Student: The target is a carboxypeptidase regulatory-like domain-containing protein from an Acidobacteriota bacterium.

Target sequence: MWNRRRLLACLLLGSSSLWAKKKKKKAAKDENLGLLTGTVFQSSGFSLPGAKVTATAEDDPKVKFETISDGRGEFSFRAPAGAEPGSARRYKVRAEAKGFQPGEKSADVYLAQRTNMNLLLSPEKAQ

Starting nanobody, numbered sequentially along the chain: QVQLQESGGGLVQAGGSLRLSCAASGTISSDSMTGWYRQAPGKEREFVATIDDEDKTYYADSVKGRFTISRDNAKNTVYLQMNSLKPEDTAVYYCAVFDLVGRYTSYWGQGTQVTVSS

Modelled complex:
């Protein structure tokens, strides 16, 4: 069960008393992680800050992450990658914002690699 | 770095047509959006049309049905066909590219004048 990921997670928490004796087996810091980044933008080409972005693993809906796009419209997730080196884990990534139709796109996350993707939201039609 | 050069502006009578071109130099990522924007005297710059990396197009309501954006990837050029022009279309027209790889980045051309006489 112990691997280099668990050791690195413990080192990353080394400045904190939180790693101590009551630390339970927490998988998040020990998983084979990739970086999933991107930009939420609108059909005008401008970025869209404040969008709610959700990444859900297609093979397990319990593996789910949520964030808000920043002032540049950017988001990022550190998310579990494929189980084997060079394999991918596929995520459905969805963005929502008031006044816009939701946008959705799939992305593949690889161990220790950055996957960049972008989400286009179109305005809800005006009356 | 991307550099953009607009062309095709000029003077035209109402009801007439113009075709604007936006030639890009440098590398445009496959994950980008290119568009046209315009600014009339005393007004804010406004969105006209965009085309994404899958050739899907978007238009401002004021130009739908009259303007068409298109792309020629072999020439690294985006076009705006403007038909049924009206005096209110008079503006400086700008091309922009939004590069979405890594940090969100925008590149803008210098603009081309379109004047529609009544």

Tutor: Every structure and effect on binding here is a model's presumably reasonable guess, not a measurement.

Student: What does the swap Y104F do in the nanobody's CDR3?

Tutor: It is predicted to be harmful. Y104 lies against the target's T39, F46 and S47 and hydrogen-bonds to the backbone of G45 and S47, while its own backbone bonds to the target's R72 and E74. Phenylalanine keeps the ring but lacks the hydroxyl, and the mutant cannot be placed reliably on the target. That suggests the hydroxyl is an anchor.

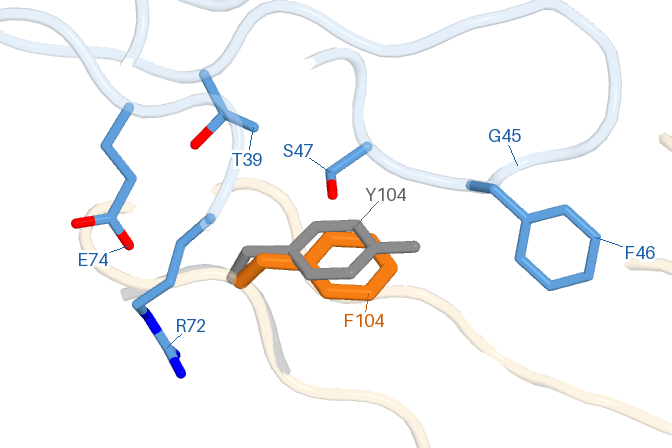
Y104F is overlaid on the earlier pose, with the old side chain gray, the new one orange, and target residues including T39, G45 and S47 blue. In every panel, a dashed line is a polar contact in that particular model; a bond that most other predictions lack is treated as absent in the text.

Student: Lysine can donate hydrogen bonds. What about Y104K?

Tutor: This swap is also predicted to be harmful, and it leaves the binding position uncertain. A flexible, charged chain is probably a poor substitute for a rigid ring that holds its polar tip against the target's backbone.

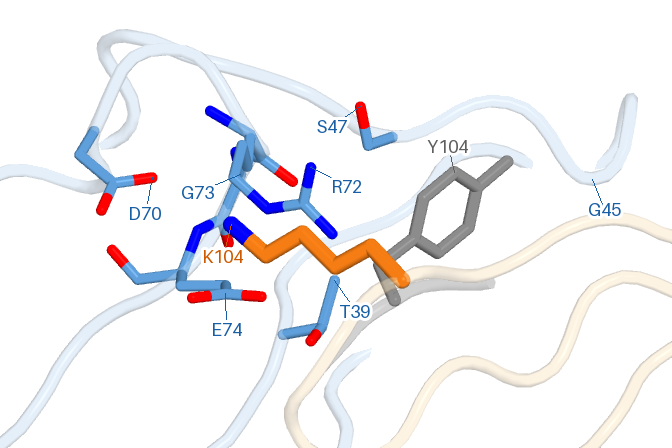
Y104K is overlaid on the earlier pose near the target's T39, G45, S47 and R72.

Student: And R103Y, next door in CDR3?

Tutor: The prediction is that it is helpful. R103 sits close to the target's R72, positive charge against positive charge. Tyrosine removes that likely repulsion and rests against the target's R114 and N116.

Other contacts change too. The binder's G102 gains backbone hydrogen bonds to the target's N116 and N118, and Y104 gains contact with the target's F41. Meanwhile, the binder's D31 loses its bond to N118, Y58 loses contact with the target's L120, and L100 loses its backbone bond to N116. The benefit may come from charge relief, the resettled loop, or both. This mutant becomes the current lead.

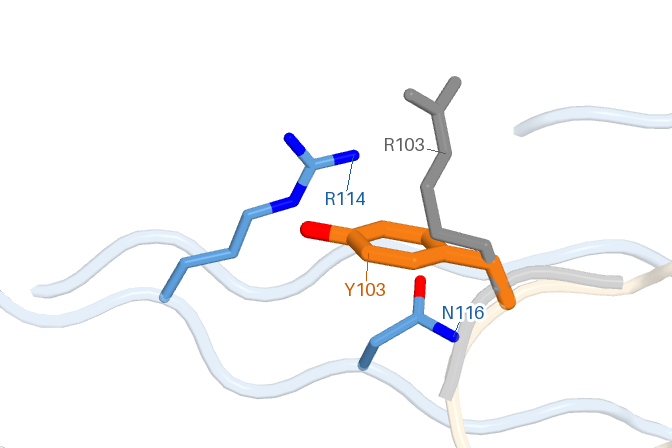
R103Y is shown beside the target's R114 and N116, with the old binder overlaid on the new pose.

Student: On that lead, how does Y104G fare?

Tutor: It is predicted to be very harmful. In the current lead, Y104 touches the target's T39, F41 and S47 and still bonds to the backbone of G45 and S47. Glycine has no side chain to do either job, and no dependable binding arrangement emerges.

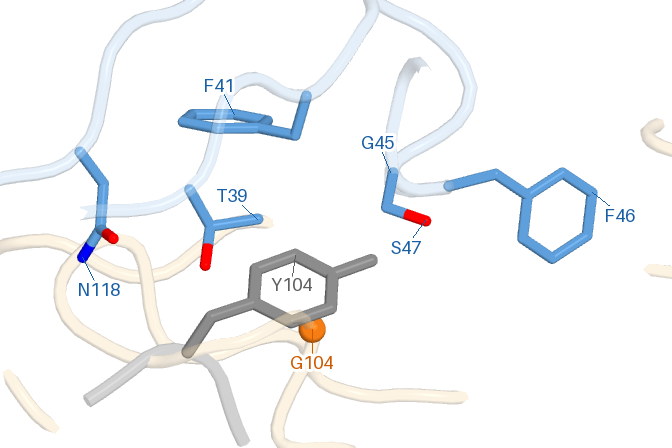
Y104G is overlaid on the earlier pose near the target's T39, F41, G45 and S47.

Student: What happens with Y58F in CDR2?

Tutor: That one is predicted to be helpful. Y58 leans on the target's S43, and F58 keeps that contact while adding the target's P123. This tyrosine has no steady hydrogen bond to the target to lose, and a nonpolar ring plausibly suits a proline neighbor. The same chemical change can thus have opposite effects at different sites. Y58F joins the current lead.

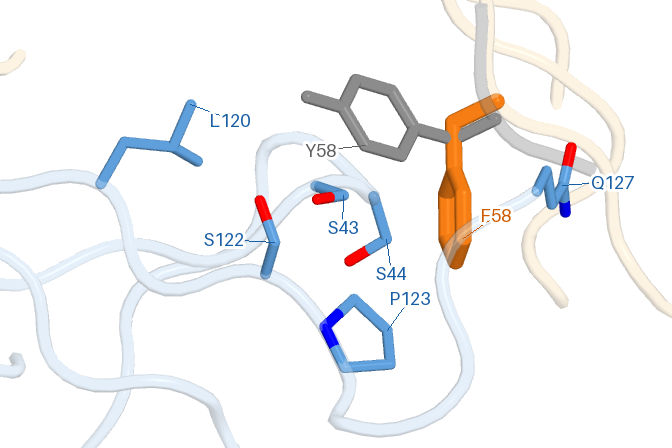
Y58F is shown with target residues including S43, L120 and P123.

Student: Back in CDR3, what about V101G?

Tutor: The model predicts a helpful effect. Neither valine nor glycine makes steady contact with the target here, so the contacts do not explain it. Glycine might let the loop bend more comfortably, but that is conjecture. The current lead takes on V101G.

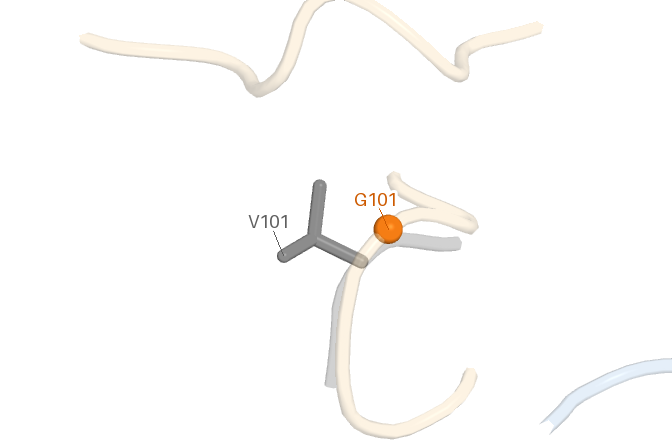
V101G is shown with no target residue close enough to be drawn.

Student: How does Y104R compare with the current lead?

Tutor: It is predicted to be strongly harmful, with no trustworthy placement on the target. Arginine has a flat end that donates hydrogen bonds, but it is charged and more flexible. It probably cannot reproduce tyrosine's fit among the target's T39, F41 and S47.

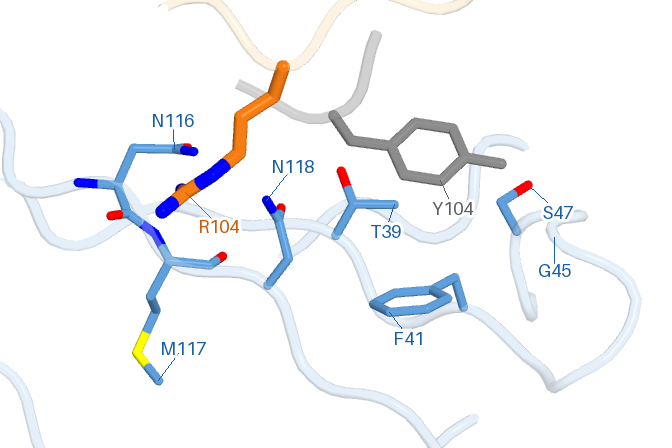
Y104R is overlaid on the earlier pose near the target's T39, F41, G45 and S47.

Student: And F98M, also in CDR3?

Tutor: A very harmful swap, according to the prediction. Both residues touch the target's G45, and the binder's M33 even gains contact with the target's L120. But Y104 loses its contact with the target's T39 and its bonds to the backbone of G45 and S47. I infer that the F98 ring helps hold Y104 in position, which flexible methionine does less well.

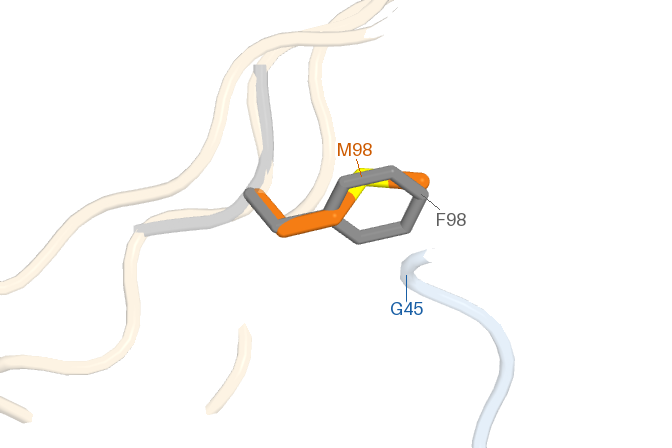
F98M is shown beside the target's G45, with the old binder overlaid on the new pose.

Student: What does L100G do to the same loop?

Tutor: It is predicted to be highly harmful. L100 nestles against the target's F41, and its backbone hydrogen-bonds to the target's N118. G100 only grazes N118, and the binder shifts position. Glycine has the backbone atoms for that bond, so the leucine side chain probably helps keep them in place.

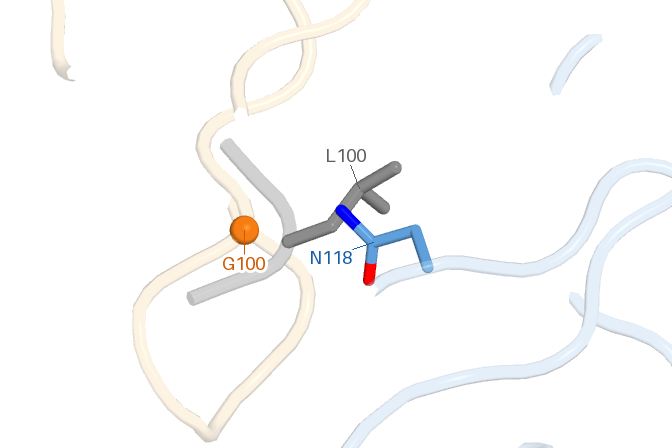
L100G is shown beside the target's N118, with the old binder overlaid on the new pose.

Student: And with a small side chain there, L100S?

Tutor: Again the swap is predicted to be very harmful, and this time the model finds no convincing way to seat the binder. Serine is short and polar. Like glycine, it lacks the greasy bulk that the target's F41 ring seems to need.

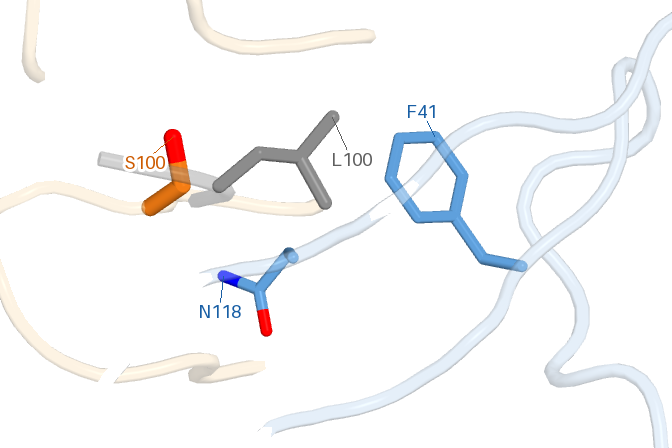
L100S is overlaid on the earlier pose near the target's F41 and N118.

Student: What is the outcome for Y104N?

Tutor: It is predicted to be severely harmful, leaving the binder's placement unresolved. Asparagine can hydrogen-bond, but it is much shorter than tyrosine. It probably cannot both reach the backbone of the target's G45 and S47 and cover T39 and F41.

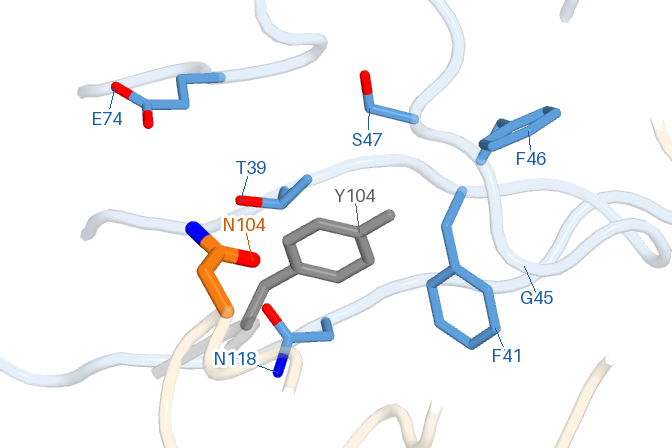
Y104N is overlaid on the earlier pose near the target's T39, F41, G45 and S47.

Student: Over in CDR2, what about T50Y?

Tutor: The predicted effect is very harmful. T50 hydrogen-bonds to the backbone of the target's S43 and sits against S44. Tyrosine also has a hydroxyl, but carries it much farther out on a bulky ring, which may crowd this target loop. No reliable complex is found.

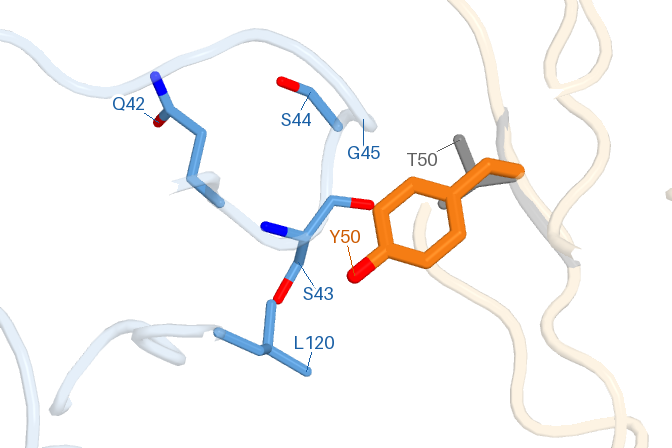
T50Y is overlaid on the earlier pose near the target's Q42, S43, S44 and G45.

Student: And T50E?

Tutor: It too is predicted to be strongly harmful, with an uncertain binding position. Glutamate is longer than threonine and brings a negative charge with no hydroxyl to donate a bond. Both swaps suggest that the spot beside the target's S43 and S44 suits a compact polar residue.

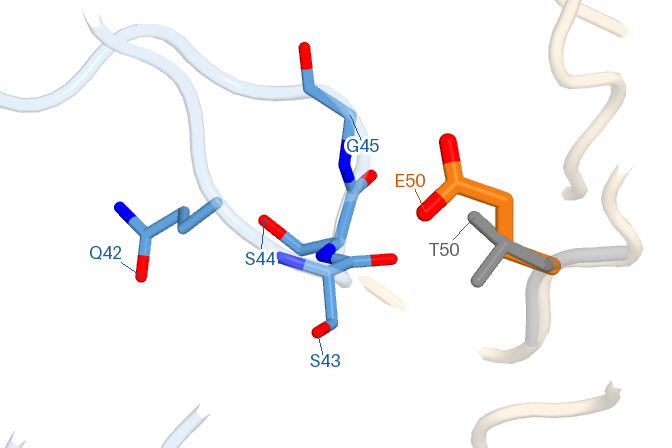
T50E is overlaid on the earlier pose near the target's Q42, S43, S44 and G45.

Student: How does the binder take Y104I?

Tutor: That swap is predicted to be very harmful, and the mutant has no well-defined seat on the target. Isoleucine offers nonpolar bulk, but it is branched rather than flat, and its side chain cannot bond to the backbone of the target's G45 or S47. Greasiness alone appears insufficient.

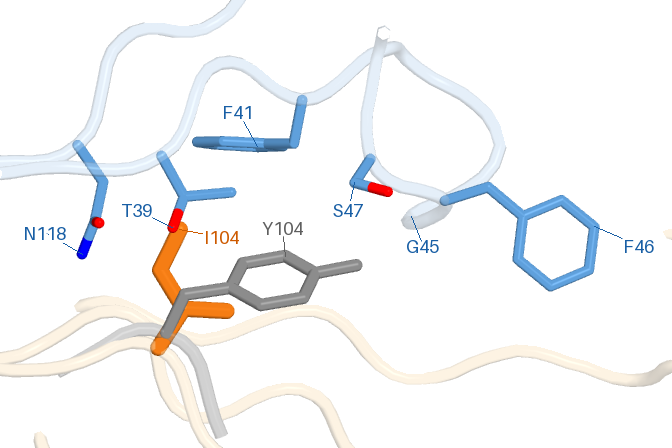
Y104I is overlaid on the earlier pose near the target's T39, F41, G45 and S47.

Student: What about D99E in CDR3?

Tutor: It is predicted to be helpful. The swap keeps the negative charge and lengthens the side chain by a carbon. Neither residue touches the target steadily, so the contacts offer no explanation. D99E is carried into the current lead.

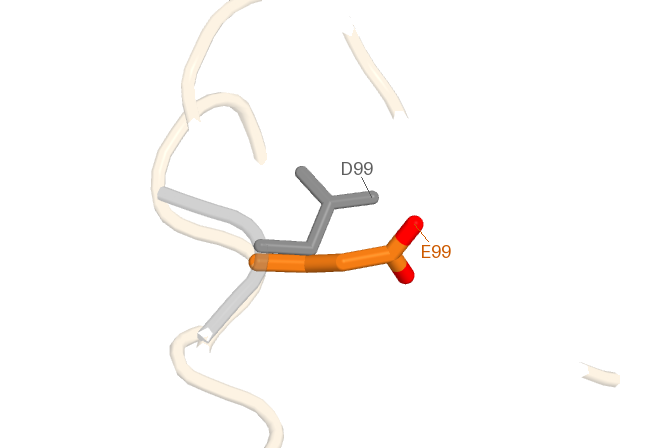
D99E is shown with no target residue close enough to be drawn.

Student: And Y104H?

Tutor: The model predicts it to be very harmful and cannot place the mutant with confidence. Histidine is aromatic and can hydrogen-bond, but its smaller ring has less reach. Bridging the target's T39 and F41 and the backbone of G45 and S47 seems to take tyrosine's particular geometry.

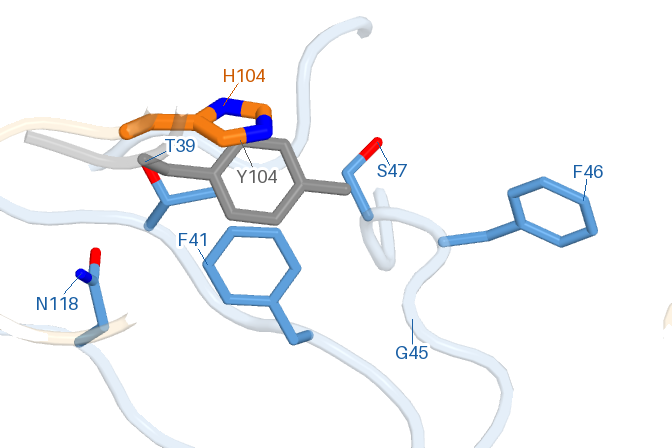
Y104H is shown with the target's T39, F41, G45, F46, S47 and N118.

Student: Which design comes out best overall?

Tutor: The current lead, carrying Y58F, D99E, V101G and R103Y. It is predicted to be far better than the starting nanobody, and its interface is modelled with confidence.

Final sequence: QVQLQESGGGLVQAGGSLRLSCAASGTISSDSMTGWYRQAPGKEREFVATIDDEDKTFYADSVKGRFTISRDNAKNTVYLQMNSLKPEDTAVYYCAVFELGGYYTSYWGQGTQVTVSS

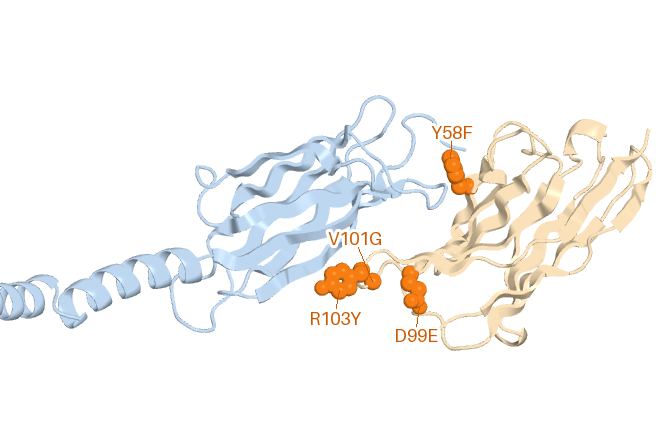
The whole final complex is shown with the target pale blue, the binder pale orange, and the side chains that differ from the start as orange spheres.

Student: So what does this target want from a binder?

Tutor: The predictions favor a CDR3 that grips both the target's stretch from T39 to S47 and its strand from R114 to N118. On the binder, they favor tyrosine at 104, which supplies a ring and backbone-binding hydroxyl together, an aromatic F98 over the target's G45 and F46, and a hydrophobic L100 against the target's F41. The backbone of the binder's L100 bonds to the target's N118, and that of G102 to N116 and N118. At binder position 103, tyrosine against the target's R114 and N116 is preferred to arginine.

In CDR2, they favor compact T50 beside the target's S43 and S44, and nonpolar F58 toward its P123. The binder's framework residues Y37, F47 and W108 also contact the target's S44 or F46, though no swap tests them. The binder's E99 and G101 are favored without steady contacts.

The predictions argue against replacing the binder's Y104, giving up the F98 ring, shrinking L100, putting a bulky or acidic residue at 50, or bringing a positive charge close to the target's R72.